Student: The target is the putative Se/S carrier protein-like domain-containing protein from Eubacteriales: MANSENLFVTFYTTAEAMATEEACKSRNIEGKLVPVPRVLSAGCGISWKGNSKDKDITEQALKEDDIEWEEIAIL

The starting nanobody, numbered sequentially along its chain, is: QVQLQESGGGLVQAGGSLRLTCALSERTASADVLGWFRQPPGKEREFVASLFVDEGITHYTDSVKGRFTISRDNAENTLYLQMNSLKTEDTAVYYCAANDEGFTFSPEDWDYWGQGTQVTVSS

Predicted starting complex, target first:
């Protein structure tokens, strides 16, 4: 049984990371920007860390705001 | 009370280098993240570089990656920004900053700020 796990979104550029922070804030999606975990591709080096339960609403926010991302993972 | 104090700004020709220094207080030396922002003429303050204090991991805005290096001297409680291959677009007032709540791109959410140092890059 998985406990509360973290959602990570990685990005190719800092512009994508910045846009994601804004998109999540405006939708009251909890999370924060953190260094990319070592097991994921580094991209720009900054990732969004959120709650795994929010994967679908986070992905929807990215799509709605036309934000490209590198990888979405649950760790 | 002074928590952060920048120095090292000045006039430099394009292609040149400059090293900014930020003296940290005991309080700001123990923050979660340290960083540099800049305010170009007529524009809003924008993120330049950051350093996560415990992890030692650094990040840079896209336009400075490969040219600028953020670093820290723990013995002297000093944060640096080494700026190489400077372009006229790098002209701005540079601010060091510290935050206890991790990293954010939003300047208004950082806890501590210096007063700024002017960097002017001429062609």

Tutor: All the structures and binding effects we discuss are computed predictions rather than measurements.

Student: The first variant changes the binder's Ser106 to Glu. This CDR3 serine hydrogen-bonds to the target's Lys25. What happens?

Tutor: The predicted effect is negative, so the starting sequence remains the working design. Glutamate might be expected to pair with lysine, but no reliable bound structure emerges. Repulsion from the target's nearby Glu21 is one possible reason.

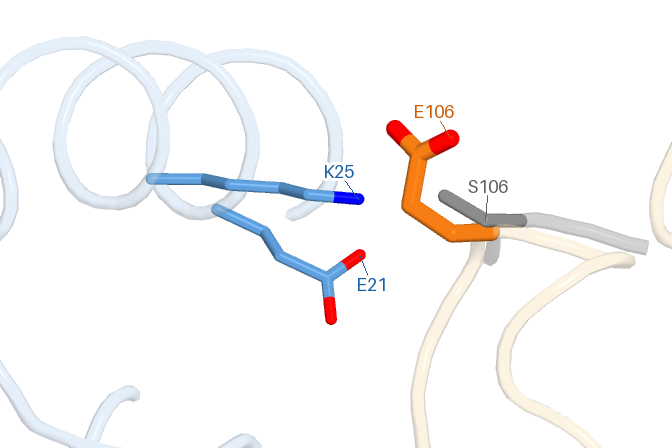
Ser106 to Glu beside the target's Glu21 and Lys25, with the old side chain gray, the new one orange and target residues blue. The close-ups each come from a single predicted structure, whose polar contacts are dashed; the discussion ignores those that don't recur across predictions.

Student: What about Ile57 to Lys with Phe105 to Val? Ile57, in CDR2, rests on the target's Pro35. Phe105, in CDR3, lies against target residues Ala17, Met18 and Leu33, and its backbone hydrogen-bonds to Glu21.

Tutor: The predicted effect is strongly negative, and both are dropped. The binder's placement becomes uncertain. Valine may underfill the ring's hydrophobic site, or lysine may suit the proline poorly.

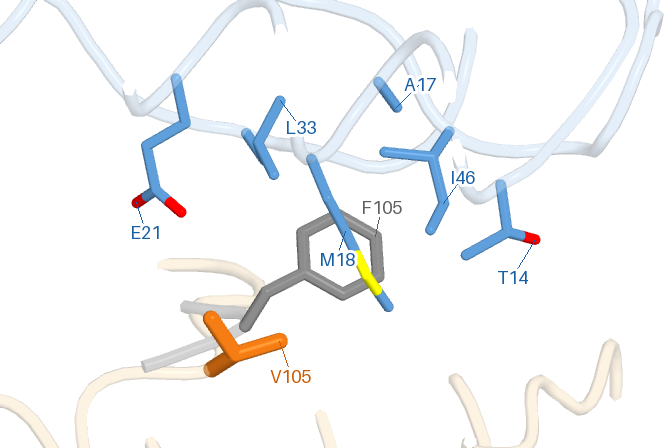
Phe105 to Val, with the target's Ala17, Met18, Glu21 and Leu33.

Student: Suppose we combine Phe52 to Trp, Thr104 to Ser and Ser106 to Glu. Phe52, in CDR2, covers the target's Val34 and Pro35, while Thr104 and Ser106 hydrogen-bond to its Glu21 and Lys25, respectively.

Tutor: That gives a negative predicted effect and no dependable complex, so none is kept. The glutamate is unfavorable by itself, leaving us little to conclude about the other two.

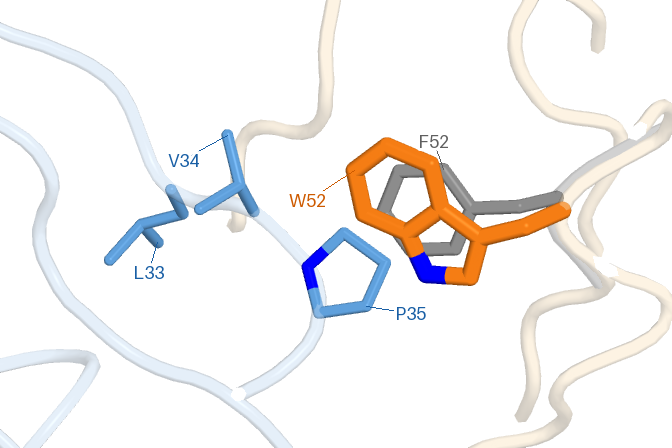
Phe52 to Trp near the target's Leu33, Val34 and Pro35.

Student: Now take Asn99 to Leu, Glu101 to Asp and Thr104 to Ser, all in CDR3. Only Thr104 has a steady contact, its bond to the target's Glu21.

Tutor: Here the predicted effect is positive, and all three enter the working design. Ser104 keeps that bond, Asp101 forms a salt bridge with the target's Lys32, and Leu99 makes no lasting contact. The binder's Phe103 gains a backbone-to-backbone hydrogen bond with the target's Leu33. Elsewhere, the binder's His59 shifts its hydrogen bond from the target's Gly45 to Cys44, and its Asp62 loses one to the target's Thr14. CDR3 may sit better along the target's strand, though no single mutation can take the credit.

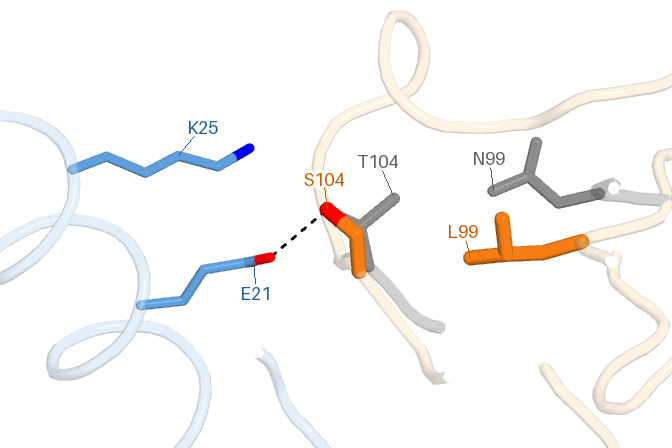
Thr104 to Ser and Asn99 to Leu, with the target's Glu21 and Lys25.

Student: How about Val33 to Ala with Ser106 to Leu? The binder's Val33, in CDR1, has no stable contact, and Ser106 bonds to the target's Lys25.

Tutor: The predicted effect is positive, and both are carried forward. Ala33 stays clear of the target, while Leu106 lies against its Glu21 and Lys25, whose carbon stems can accommodate a nonpolar neighbor. The binder's Asp101 and Phe105 also gain packing against the target's Lys32 and Ile46, respectively. Either mutation could be responsible.

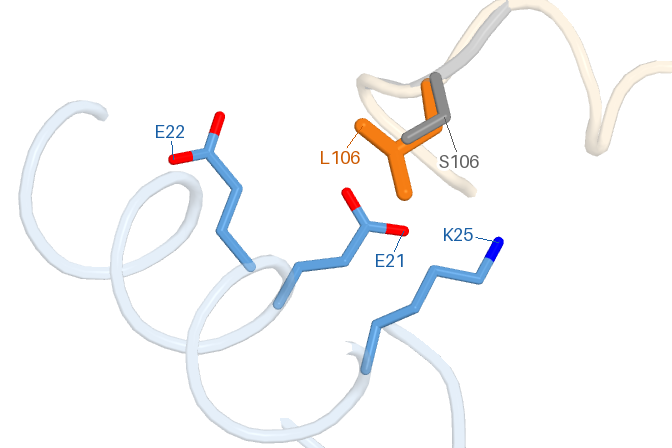
Ser106 to Leu beside the target's Glu21, Glu22 and Lys25.

Student: And Phe52 to Ser with Leu106 to Thr? Phe52 now touches the target's Val34, Pro35 and Ile46, and Leu106 its Glu21 and Lys25.

Tutor: Their predicted effect is large and negative, so the working design stands. No trustworthy arrangement is found. Both mutations shrink a nonpolar side chain and add a hydroxyl, plausibly uncovering surface that was shielded from water.

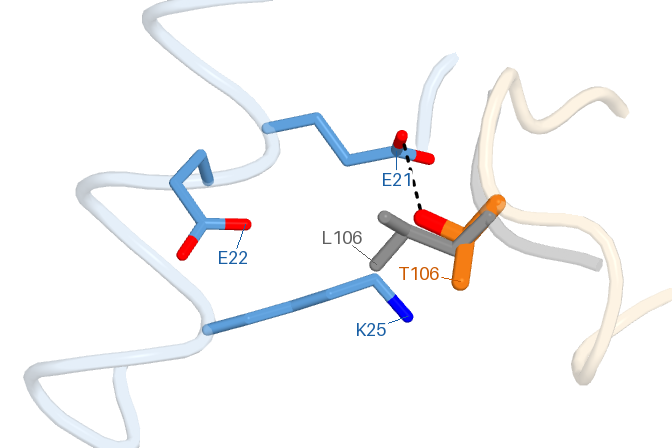
Leu106 to Thr, with the target's Glu21, Glu22 and Lys25.

Student: Consider His59 to Thr, Gly102 to Val and Leu106 to Asp. His59 leans on the target's Ile46, Gly102 grazes its Lys32, Leu33 and Val34, and Leu106 meets its Glu21 and Lys25.

Tutor: This set is discarded, with a negative predicted effect. Thr59 touches the target's Ile46 and bonds to its Cys44 backbone, and Val102 meets its Lys32, but Asp106 finds no steady partner. Despite some added contacts around CDR2, the binder's Phe103 loses its backbone bond to the target's Leu33. Valine may displace the loop, and an acid at 106 may again be unwelcome.

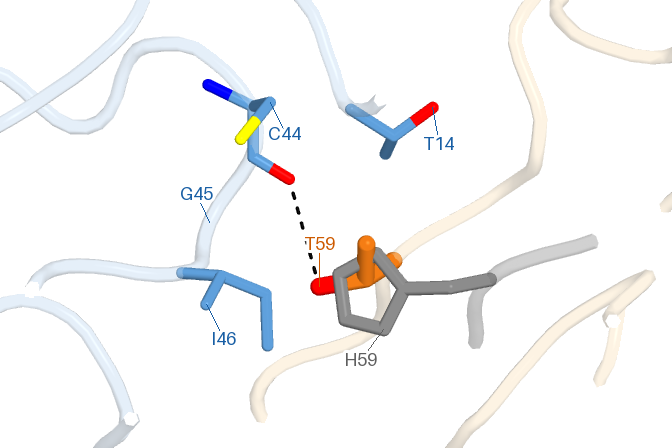
His59 to Thr near the target's Thr14, Cys44, Gly45 and Ile46.

Student: What does Ser104 to His do alone? The serine hydrogen-bonds to the target's Glu21.

Tutor: It has a strongly negative predicted effect, and serine stays. Histidine retains the bond and adds packing against the target's Glu21 and Lys32, so lost contacts don't explain this. Perhaps the ring is too bulky for the space.

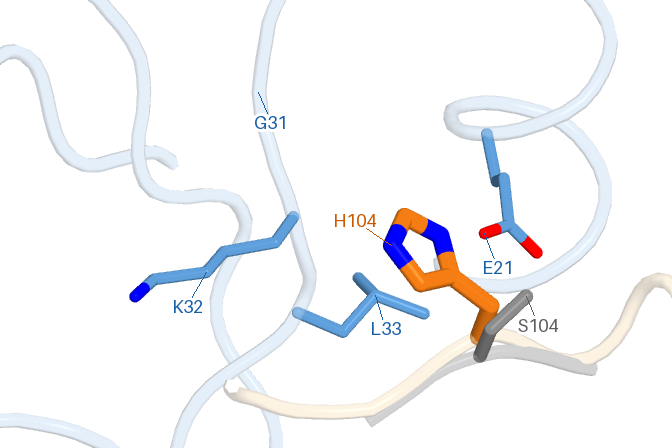
Ser104 to His among the target's Glu21, Gly31, Lys32 and Leu33.

Student: Then Phe103 to Met with Ser104 to Thr? Phe103 sits against the target's Leu33 and Ile46, with a backbone bond to Leu33, and Ser104 bonds to its Glu21.

Tutor: The predicted effect comes out negative, and neither is adopted. All those interactions survive, so the cause is unclear. Methionine's flexibility or threonine's extra methyl group might carry a cost.

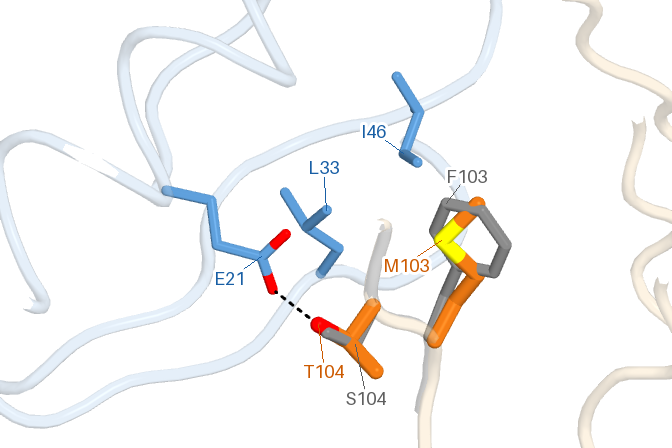
Phe103 to Met and Ser104 to Thr, with the target's Glu21, Leu33 and Ile46.

Student: The binder's Asp109 forms a salt bridge with the target's Lys25 but also sits near its Glu21. What about Asp109 to Gly?

Tutor: The predicted effect is neutral, so the working design keeps aspartate. Glycine makes no steady contact. Removing an attraction and a repulsion together may roughly cancel out.

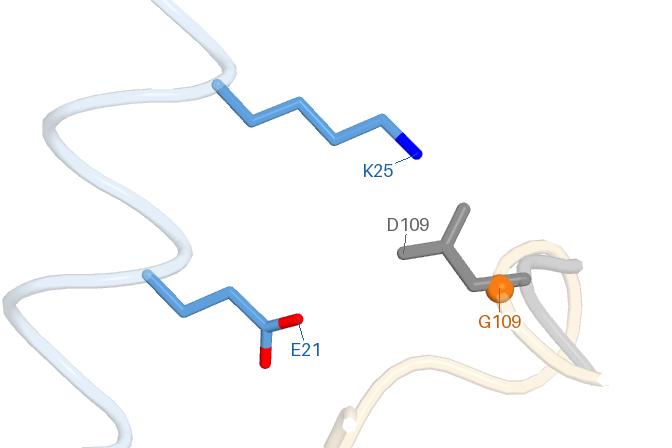
Asp109 to Gly near the target's Glu21 and Lys25.

Student: Next come Ala29 to Ser, Leu106 to Ser and Glu108 to Asp. Of these, only Leu106 consistently touches the target, at Glu21 and Lys25.

Tutor: Again the predicted effect is about neutral, and none is retained. Ser106 only brushes those two residues, while Ser29 and Asp108 remain unengaged. Unless the other mutations compensate, leucine is not essential here, which cautions against crediting it with the earlier gain.

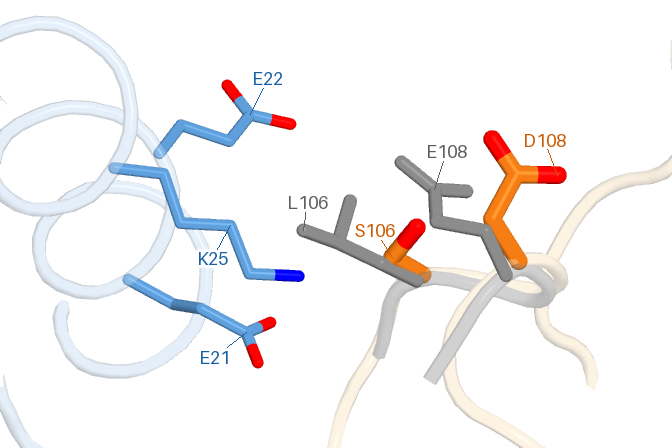
Leu106 to Ser and Glu108 to Asp, with the target's Glu21, Glu22 and Lys25.

Student: What of Gly102 to Ser alone? The glycine just skims the target's Lys32, Leu33 and Val34.

Tutor: The predicted effect is sharply negative, so glycine remains. Ser102 presses against the target's Lys32, and the binder's Asp101 loses its packing there. The loop may need glycine's backbone freedom, or have no room for a side chain.

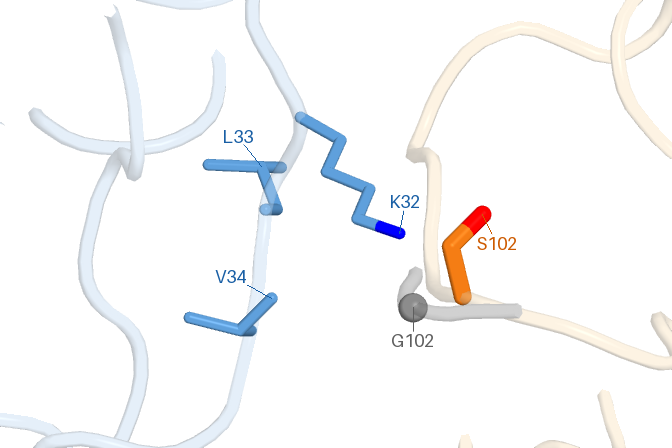
Gly102 to Ser alongside the target's Lys32, Leu33 and Val34.

Student: Take Phe52 to Tyr, His59 to Phe and Phe105 to Val. On the target, Phe52 covers Val34, Pro35 and Ile46, and His59 touches Ile46. Phe105 reaches Thr14, Ala17, Met18, Leu33 and Ile46, and bonds through its backbone to Glu21.

Tutor: A large negative effect is predicted, and all three are set aside. The complex cannot be modelled with confidence. Both variants containing Val105 fare badly, suggesting the ring matters, although neither isolates it.

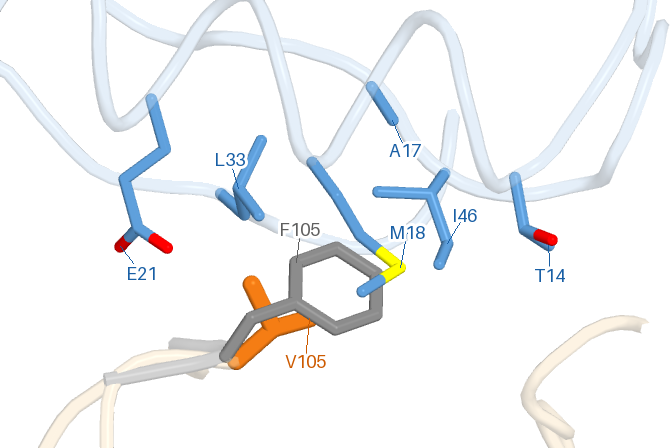
Phe105 to Val among the target's Thr14, Ala17, Met18, Leu33 and Ile46.

Student: And Phe52 to Ile, Phe103 to Tyr and Phe105 to Trp? Phe52 and Phe105 have those same contacts, and Phe103 sits on the target's Leu33 and Ile46.

Tutor: The predicted effect is heavily negative, leaving the working design unchanged. With no credible bound structure, we can only infer that enlarging two rings while removing another spoils the hydrophobic fit.

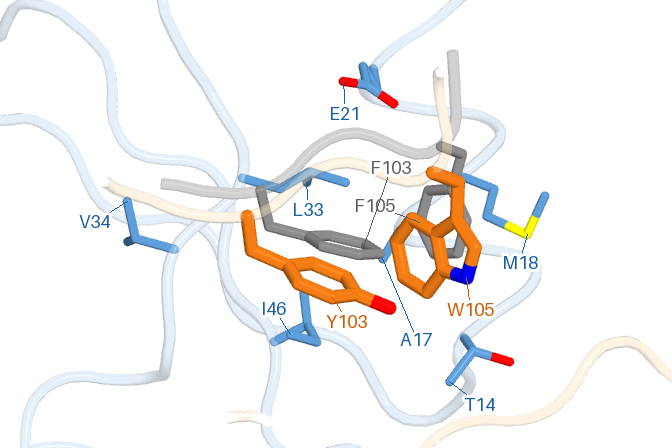
Phe105 to Trp and Phe103 to Tyr, with the target's Met18, Leu33, Val34 and Ile46.

Student: What if Phe52 to Trp accompanies Gly102 to Val? Phe52 contacts the target's Val34, Pro35 and Ile46, while Gly102 lightly touches its Lys32 through Val34.

Tutor: The pair has a strongly negative predicted effect and is not kept. Trp52 retains the target's Val34 and Pro35 but not Ile46, and Val102 meets its Lys32. As in the other Val102 variant, the binder's Phe103 loses its backbone bond, hinting that valine disturbs the loop. Tryptophan may contribute too.

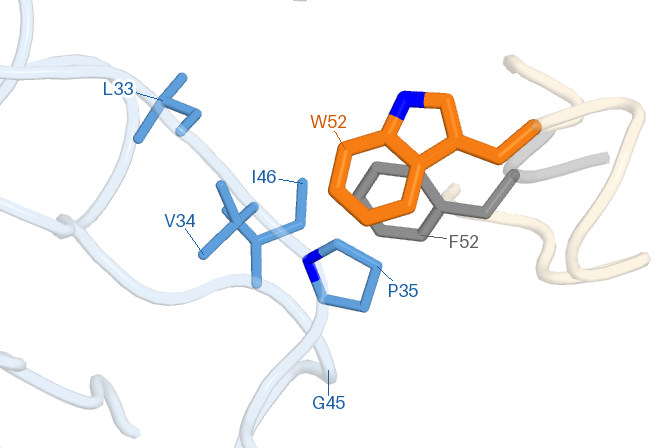
Phe52 to Trp near the target's Val34, Pro35, Gly45 and Ile46.

Student: How does Phe103 to Leu fare? The ring lies against the target's Leu33 and Ile46, and the backbone bonds to Leu33.

Tutor: Its predicted effect is positive, and leucine joins the working design. Leu103 preserves all those interactions. The binder's Glu108 gains a salt bridge with the target's Lys25, while its Phe52 loses contact with the target's Ile46. A compact, branched side chain may fit this site better than a ring or flexible methionine.

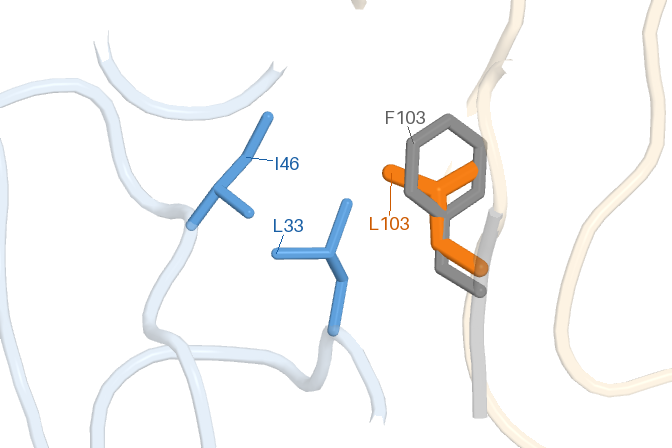
Phe103 to Leu against the target's Leu33 and Ile46.

Student: And Ser104 to Asn, where serine still bonds to the target's Glu21?

Tutor: The predicted effect is strongly negative, so serine is retained. Asparagine makes that bond too, and the contacts offer no clear explanation. Together with histidine, it suggests a tight size limit.

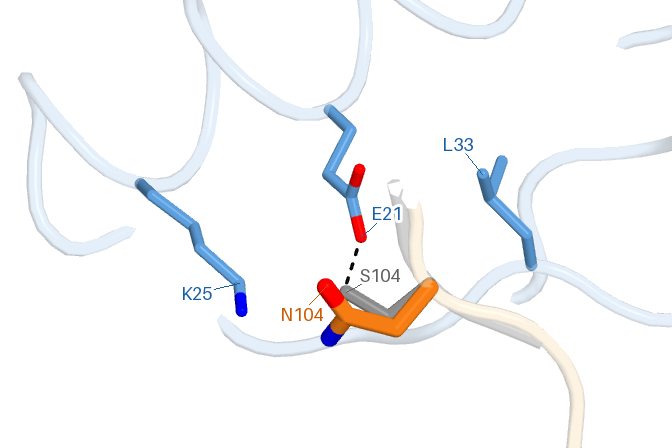
Ser104 to Asn, with the target's Glu21, Lys25 and Leu33.

Student: Which design is best overall?

Tutor: The one carrying Val33 to Ala, Asn99 to Leu, Glu101 to Asp, Phe103 to Leu, Thr104 to Ser and Ser106 to Leu. Its interface is confidently modelled, and its predicted binding is far better than the starting design's.

Its sequence is: QVQLQESGGGLVQAGGSLRLTCALSERTASADALGWFRQPPGKEREFVASLFVDEGITHYTDSVKGRFTISRDNAENTLYLQMNSLKTEDTAVYYCAALDDGLSFLPEDWDYWGQGTQVTVSS

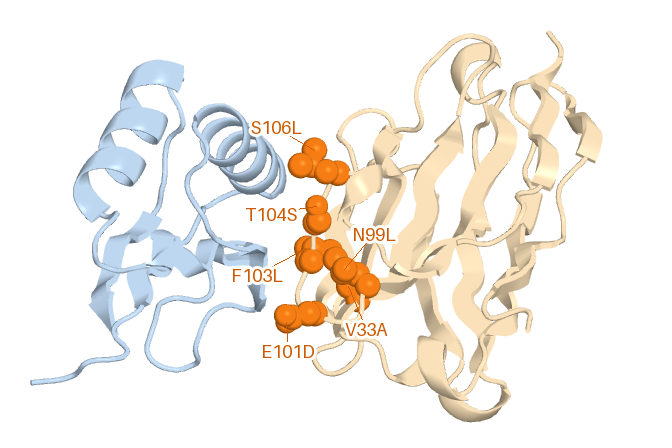
The whole final complex, with the target pale blue, the binder pale orange and side chains that differ from the start as orange spheres.

Student: So what does this target want from a binder?

Tutor: The predictions favor a closely fitted CDR3 with a hydrophobic center. The binder's Phe105 spans the target's Thr14, Ala17, Met18, Leu33 and Ile46, while its Leu103 touches Leu33 and Ile46 and bonds to the Leu33 backbone. In CDR2, Phe52 covers the target's Val34 and Pro35. Every variant replacing either phenylalanine fares worse, though always with other mutations present.

Around that center, they favor glycine at binder position 102 and a small hydroxyl side chain at 104, facing the target's Glu21. The binder's Asp101 and Glu108 pair with the target's Lys32 and Lys25, respectively. Binder position 106 accepts leucine or serine, and Asp109 appears dispensable. The predictions argue against an acid at 106, a side chain at 102, and histidine or asparagine at 104, even when the familiar hydrogen bond survives.